# Designing a minibinder for a co-chaperone DjlA N-terminal domain-containing protein

The target, from Phyllobacteriaceae: MVGRTSFGFLGRFGRSADLRAFDEGLRRCDVHPAQVPEGAKLAAVRLVQQFSPDATALPDAAYREAASLLAFCIQGEARLGEILGPEEAALLSHRLQAATDSEGRLDAALVLLALHAGLVSPDVRAEFSLRIVQE

The starting binder: HEESEELLGLIDALFDLLIGLPEGQDNEALRQAIERAGDEILREIGDPEEAREVKELVDEAEEALEEDDEDEAFFAIVELLLEILKKMRRRRRQ

Folding the sequences together gives this model.
Amino acid sequence: MVGRTSFGFLGRFGRSADLRAFDEGLRRCDVHPAQVPEGAKLAAVRLVQQFSPDATALPDAAYREAASLLAFCIQGEARLGEILGPEEAALLSHRLQAATDSEGRLDAALVLLALHAGLVSPDVRAEFSLRIVQE
Amino acid sequence: HEESEELLGLIDALFDLLIGLPEGQDNEALRQAIERAGDEILREIGDPEEAREVKELVDEAEEALEEDDEDEAFFAIVELLLEILKKMRRRRRQ
């Protein structure tokens, strides 16, 4: 069964430009892109595209903002406060809280992806009650 | 509390399969994981309209897998995962 006669919706996932914008978002938060498994980055890019009204014309900022949320999960508020300033780190903290309350479908999926990939630091897991059941 | 931990385990299993979709993972295992997640969510739902919505998502995911439509399968599984989280968070706050 061949399900793809064109690369419209999902065929654009993981394009090098999209991954570059995502990686730049990680670097801005002092997260080296190699710290994030490629499969998780590909899934994150696909999630951004899935929840956007026009996946074919997404701005770079959409990928950078998704990367910032994952970087918050990795670094925690204190560290991002040192890197980005306490105000931006607090905004990301509120964004994560909203995601765990199911406000923001993209952000909720990104948090679940980060949990699955083992990217969420222990402090963030404890603060937001994001325990991994399988452990 | 134990039901919430079981649903989190289903979330992890579904994400393992989601990340593997582009690599041609076993669709039967994925279908069974989707069915199990749907069944567990439905045990927690009293509202008939919510139950119908979850059943529709499960059907959509299974149809996508049957047709080997990777893009649609990814979409449907993500929607189901978000419903799981929503139900879990709602119950924990009570």

All structures and effects on binding described here are predicted by computer, not measured in a laboratory.

## 1. R89L

On the binder's fourth helix, R89 lies against target T100 and hydrogen-bonds to its backbone. What happens when leucine takes its place?

The candidate ranks about level with the starting design, which remains the template, our best design so far. The leucine version has no reliable pose to inspect, but the tie suggests that the arginine's hydrogen bond is not decisive.

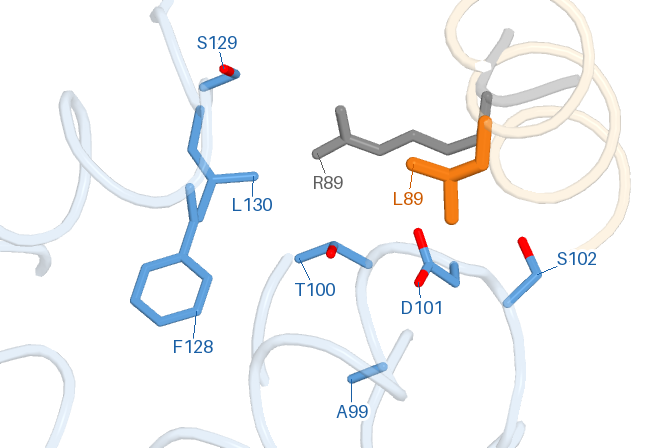
R89L laid onto the earlier pose near target T100, D101 and S102, with the old side chain gray, the new one orange and target residues blue. In every panel, a dashed line is a polar contact in that particular model; the text goes by what most predictions agree on, which may be fewer bonds.

## 2. S4L

Near the start of the binder's first helix, S4 only grazes target V133. How does a leucine fare here?

Predicted affinity rises, and S4L enters the template. L4 rests against V133, while binder R89 lets go of target T100. A larger nonpolar side chain probably covers the valine better than a small, polar serine can.

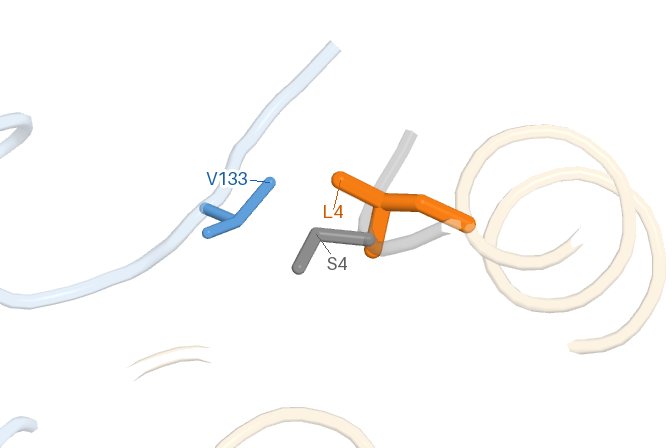
S4L beside target V133.

## 3. D71K + R89Y

Binder D71, on helix 4, forms a salt bridge with target R46. R89 now touches target S102 and hydrogen-bonds to the backbone of D101. What follows from a charge reversal at one site and an aromatic ring at the other?

The result is a large predicted loss, and the template stands. No dependable pose emerges. It is tempting to blame repulsion between the lysine and R46, but with two replacements we cannot assign the cause.

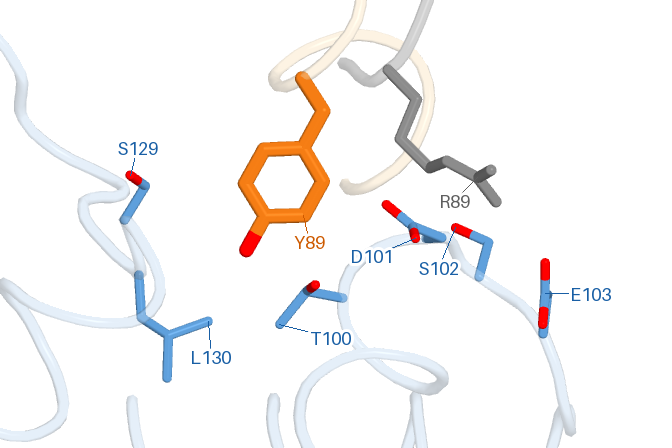
R89Y with target T100, D101, S102 and E103.

## 4. I19R

Binder I19, on helix 1, sits against target G39. Does arginine suit that spot?

The candidate ranks far lower and is dropped, with no trustworthy placement on the target. Glycine has no side chain, so a neighbor can come right up to the target's backbone. Isoleucine probably fits this surface snugly, whereas arginine brings extra length and a charge that is costly to bury.

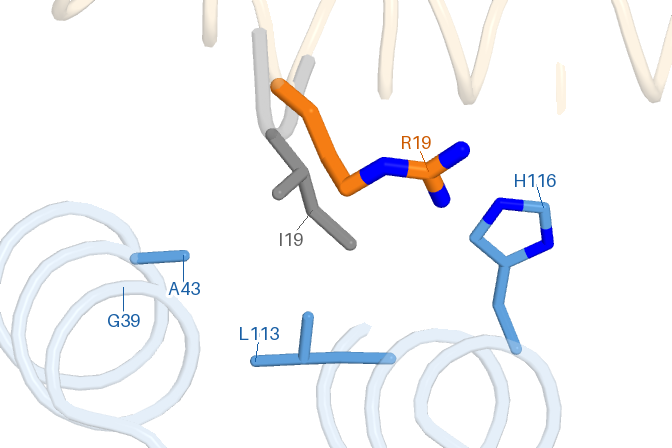
I19R among target G39, A43, L113 and H116.

## 5. F74T + L81F

On binder helix 4, F74 leans on target R46 and L47, while L81 just brushes target L112. What if the first position gives up a ring and the second acquires one?

Predicted affinity falls sharply, so neither replacement is kept. The pose is uncertain. Threonine may leave a gap where the ring was, or F81 may crowd its surroundings, and this candidate cannot separate the two.

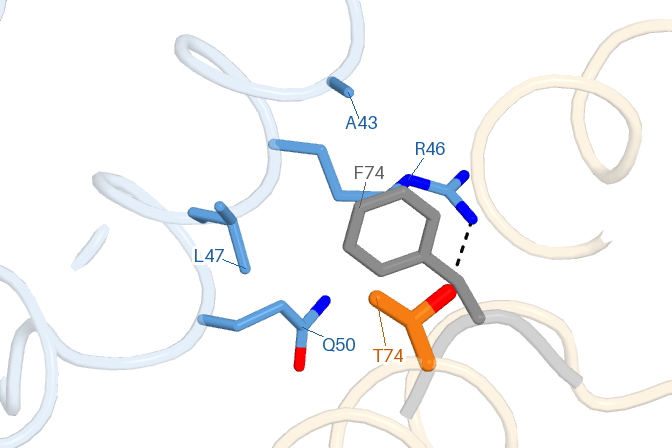
F74T facing target A43, R46, L47 and Q50.

## 6. L8K

Binder L8, on helix 1, makes only glancing contact with target V133. Does a positive charge here matter?

The modelled interaction is essentially unchanged, as is the template. K8 finds no lasting partner, and binder R89 again hydrogen-bonds to the backbone of target T100. Position 8 seems peripheral enough for a lysine to stay in water.

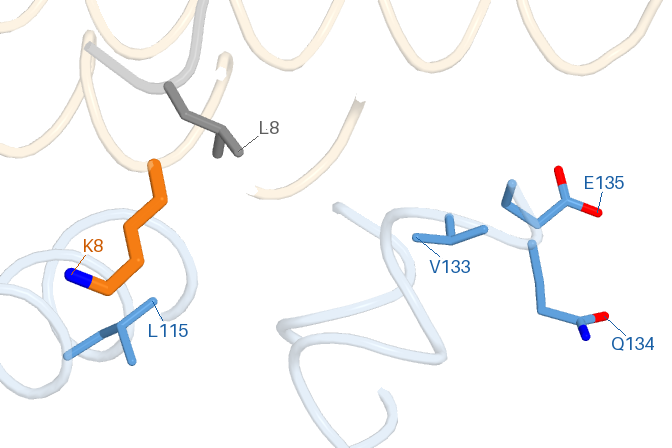
L8K near target L115, V133, Q134 and E135.

## 7. L4V + F74Y + R92I

Binder L4 contacts target V133, and F74 contacts target R46 and L47. At the end of helix 4, R92 lies along target R131 and I132, hydrogen-bonding to the R131 backbone. How do a shorter side chain, an added hydroxyl and a lost charge add up?

They give a steep predicted loss, and none is retained. The binder cannot be placed with confidence. Each replacement alters an existing contact, so any of them could be responsible.

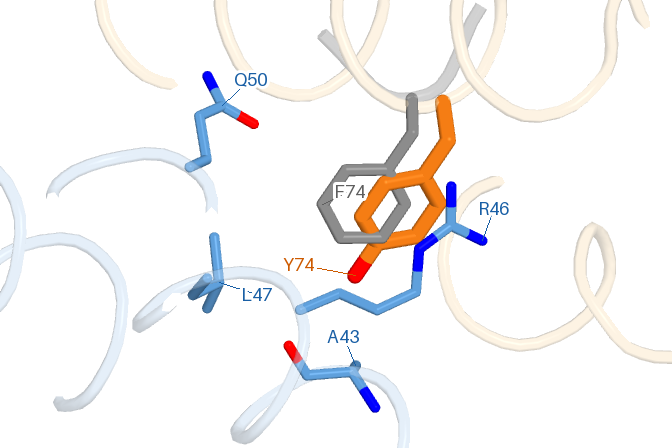
F74Y laid onto the earlier pose beside target R46, L47 and Q50.

## 8. I19V + E79A + L82N

Binder I19 meets target G39. On helix 4, E79 pairs with the charge of target R105, and L82 rests against the same arginine. What do valine, alanine and asparagine make of these contacts?

The modelled interaction gets much weaker, and we keep the template. There is no convincing pose. Alanine cannot form the salt bridge, asparagine makes a nonpolar contact polar, and valine offers less surface, though their separate costs are unknown.

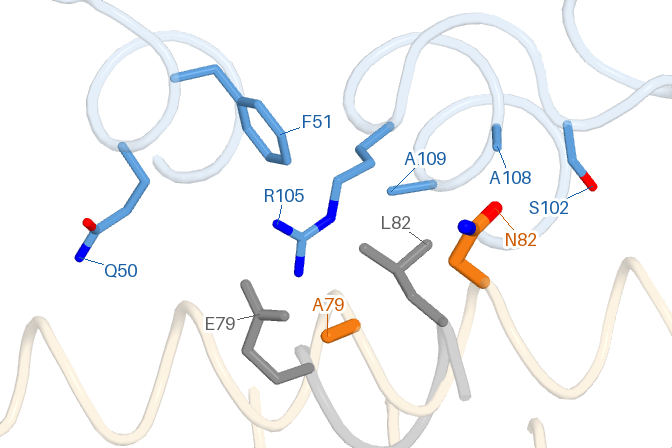
L82N and E79A near target F51, R105, A108 and A109.

## 9. F74E

The ring of binder F74 lies across target R46 and L47. With an arginine so close, what does glutamate do?

Predicted affinity is lower, so phenylalanine stays. The pose is too uncertain to show whether a salt bridge forms. The ring probably covers both L47 and the hydrocarbon stem of R46, a job that a carboxylate does poorly.

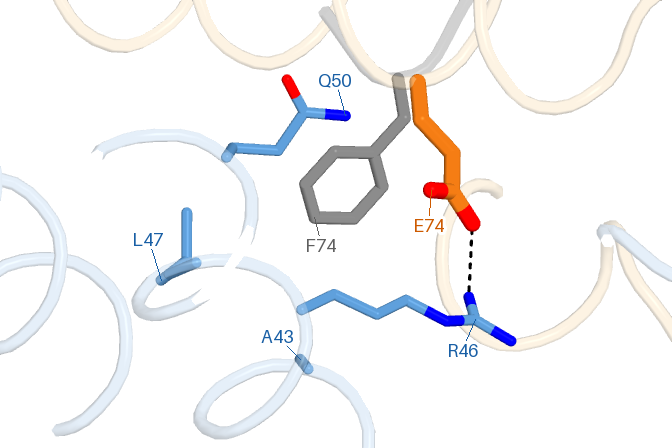
F74E beside target R46, L47 and Q50.

## 10. P22V

At the end of binder helix 1, P22 hardly reaches target R46. What changes with valine?

This is a large predicted gain, and P22V joins the template. V22 settles against target L42, and the neighboring binder residue E23 now touches target G39. Valine likely supplies a better nonpolar fit, and removing proline's backbone constraint may help the end of the helix approach the target.

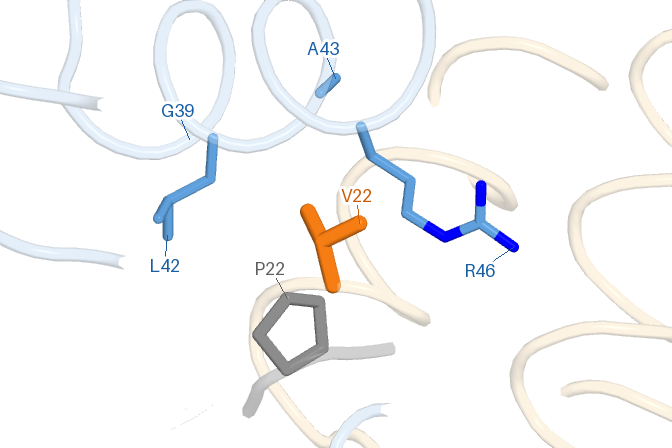
P22V with target G39, L42, A43 and R46.

## 11. E70N + D71G + R89Y

Binder E70, on helix 4, has no stable target partner. D71 touches target R4 and S6 and holds R46 through a salt bridge and a backbone hydrogen bond. R89 hydrogen-bonds to the backbone of target T100. Where does this combination rank?

It ranks far below the template and is set aside. N70 still has no partner, and G71 keeps only the backbone bond to R46. Y89 hydrogen-bonds to the backbone of target A99 and T100 and touches T100 and S102, while binder F75 gains a backbone hydrogen bond with target Q50.

Added contacts evidently do not guarantee a predicted gain. Glycine may loosen the helix. R89Y has also appeared in an earlier large loss, but neither case isolates it.

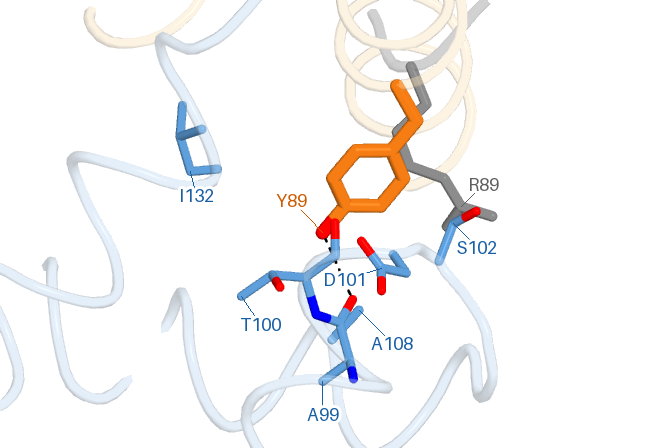
R89Y near target A99, T100 and S102, with the old binder laid onto the new pose.

## 12. I19A + F74Y + E79D

Binder I19 contacts target G39, F74 covers R46 and L47, and E79 forms a salt bridge with R105. What comes of shortening two side chains and adding a hydroxyl to the third?

Predicted affinity drops a long way, and the template holds. D79 preserves the salt bridge, but the binder shifts. A19 loses its footing, and Y74 touches R46 and Q50 while leaving L47. Binder D16 loses its hydrogen bond to target H116, and V22 and E23 part from L42 and G39. Helix 1 appears to have loosened, although no single replacement can be blamed.

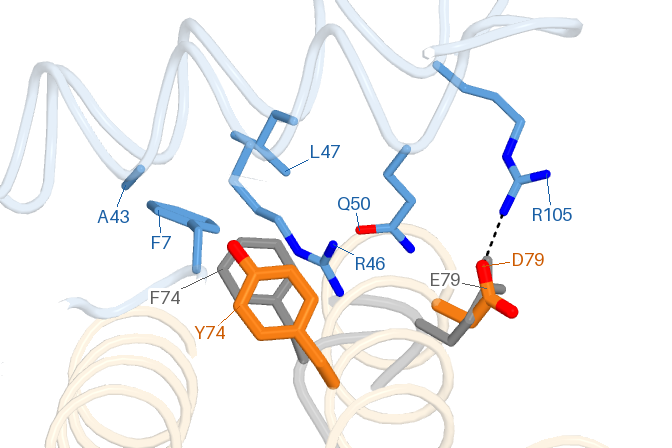
F74Y and E79D with target R46, L47, Q50 and R105.

## 13. D71R

Binder D71 has its salt bridge and backbone hydrogen bond with target R46, and also touches target R4 and S6. What does reversing its charge do by itself?

Predicted affinity holds about steady, and D71 is retained. The pose moves, leaving R71 in only faint contact with R46. The salt bridge thus seems dispensable, perhaps because it is exposed to water. This also cautions against blaming position 71 alone for the losses of candidates 3 and 11.

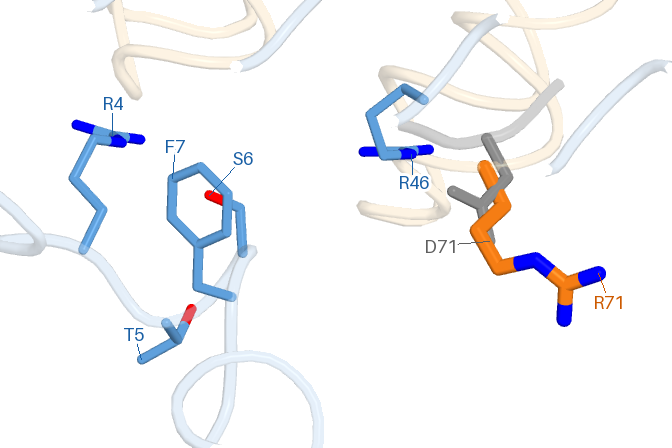
D71R near target R4, S6, F7 and R46.

## 14. I19S

Binder I19 still rests on target G39. How does a small, polar serine compare?

The modelled interaction becomes far weaker, and isoleucine stays. S19 makes no persistent contact and the binder moves. Binder I11 reaches target L112, but D16 loses its hydrogen bond to H116. Since arginine also gives a large predicted loss, this site probably needs a nonpolar side chain of the right size to seat helix 1.

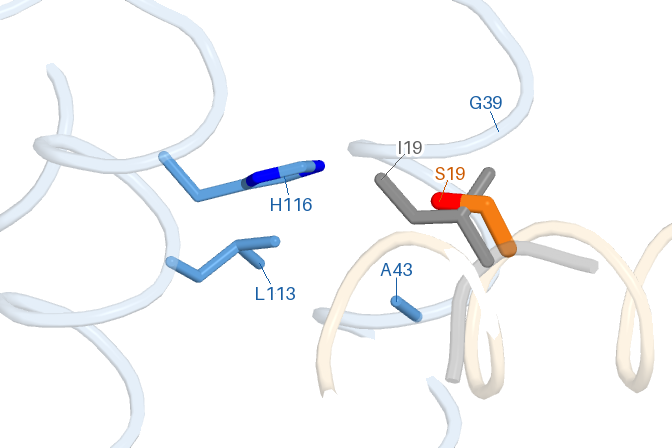
I19S among target G39, A43, L113 and H116.

## 15. H1S + L8M + Q25E

Binder H1 is at the chain's tip, L8 is on helix 1, and Q25 is in the loop that follows. None has a steady target contact in the template. Does replacing them make a difference?

The candidate ranks higher, and all three replacements are carried forward. None of the new side chains holds a steady contact either, although binder I11 now meets target L112. The contacts do not clearly explain the gain, and the credit belongs to the set.

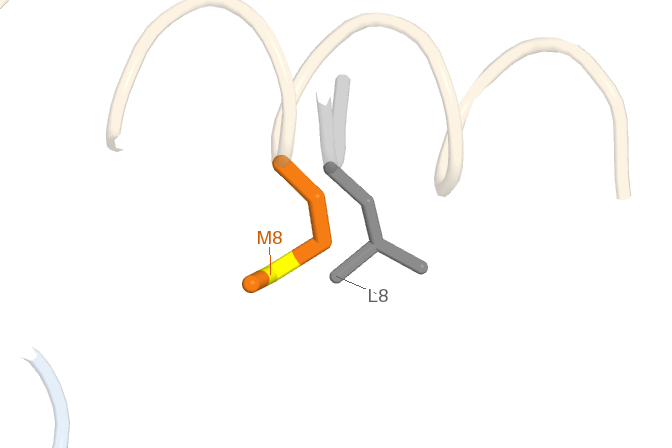
L8M, with no target residue close enough to be drawn.

## 16. F75N

Binder F75, on helix 4, lies against target Q50. What happens when a small amide replaces the ring?

There is no appreciable predicted change, so the template keeps F75. N75 still touches Q50 and adds a hydrogen bond to R46. Binder V22 picks up target F9, while R92 loses target I132. Unlike its neighbor F74, this ring seems replaceable, probably because the nearby target side chains accept polar partners.

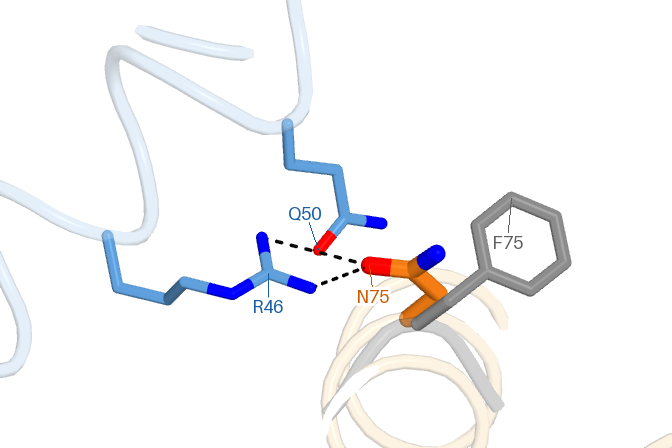
F75N with target R46 and Q50.

## 17. F75S + L85W

Binder F75 contacts target Q50, and further along helix 4, L85 contacts target L112. How does the binder respond when one side chain shrinks and the other grows?

Predicted affinity is higher, and both replacements enter the template. S75 hydrogen-bonds to Q50, and W85 lies against L112. As the pose adjusts, binder F74 reaches target Q50, L82 reaches A109, and R89 hydrogen-bonds to S102. In exchange, binder I11 leaves target L112, V78 leaves Q50, and R89 releases the A99 backbone.

Tryptophan may cover the leucine more fully while serine suits the polar glutamine, but neither is tested alone.

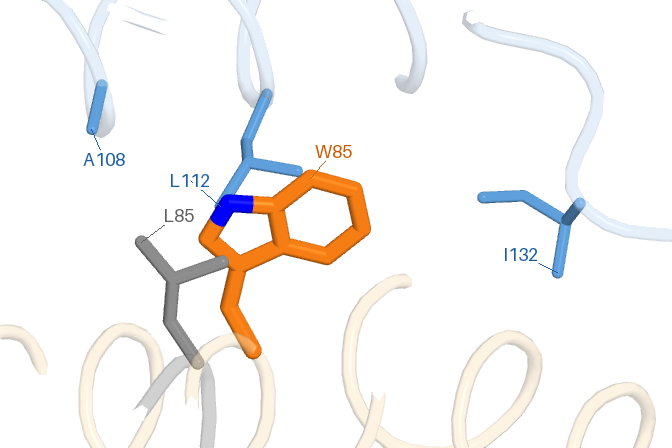
L85W beside target A108, L112 and I132.

## 18. E63R + E66S

Binder E63 and E66 sit on helix 3, with no regular target contact. What is the effect of making one positive and the other neutral?

The ranking hardly moves, and the template is unchanged. Neither R63 nor S66 engages the target, which probably explains the indifference.

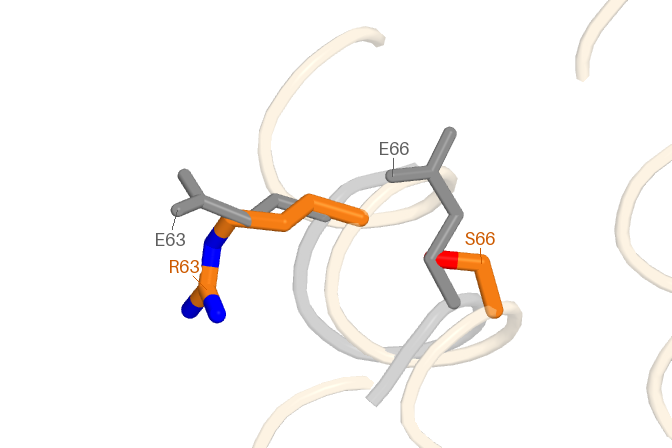
E66S and E63R, with no target residue near enough to appear.

## What does this target want from a binder?

The best design is candidate 17, which carries H1S + S4L + L8M + P22V + Q25E + F75S + L85W. It ranks far above the start and has a confidently predicted interface.

Its sequence: SEELEELMGLIDALFDLLIGLVEGEDNEALRQAIERAGDEILREIGDPEEAREVKELVDEAEEALEEDDEDEAFSAIVELLLEIWKKMRRRRRQ

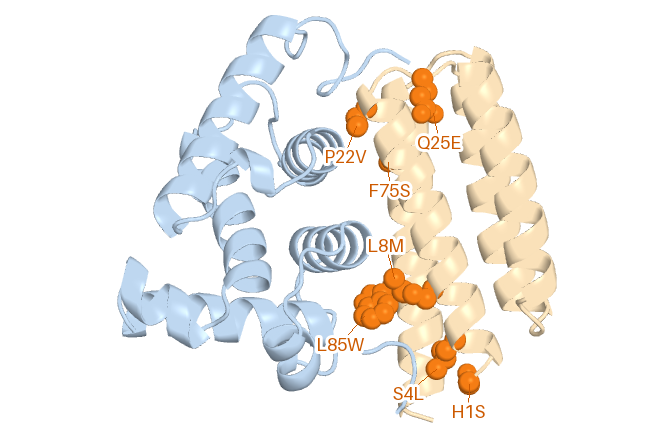
The final complex, with the target pale blue, the binder pale orange and side chains that differ from the start as orange spheres.

The predictions favor closely fitting nonpolar side chains on two binder helices. On helix 1, F15 covers target L112, L113 and H116, I19 sits on G39, and V22 meets L42, A43 and R46. Isoleucine at 19 and valine at 22 have the clearest support. Leucine at 4 also gives a predicted gain, although its contact with V133 is not evident in the final model, where binder M8 touches target I132.

On helix 4, the predictions favor phenylalanine at 74, against target R46, L47 and Q50. Binder V78 adds nonpolar contact with target L47 and F51, L82 with R105, A108 and A109, and W85 with L112. Position 75 accepts a small polar side chain facing Q50.

Polar contacts surround this core. Binder D12 and D16 hydrogen-bond to target H116, and R89 to S102. Salt bridges join binder D71, E79 and R93 to target R46, R105 and D101, respectively. Not all seem essential, since D71R and R89L each leave the ranking about the same.

The predictions argue most clearly against arginine or serine at 19 and glutamate at 74. Tyrosine at 74 or 89 and asparagine at 82 deserve caution, though they appear only in combinations. What the predictions reward most clearly is a snug nonpolar fit along the target helix bearing G39, L42 and A43.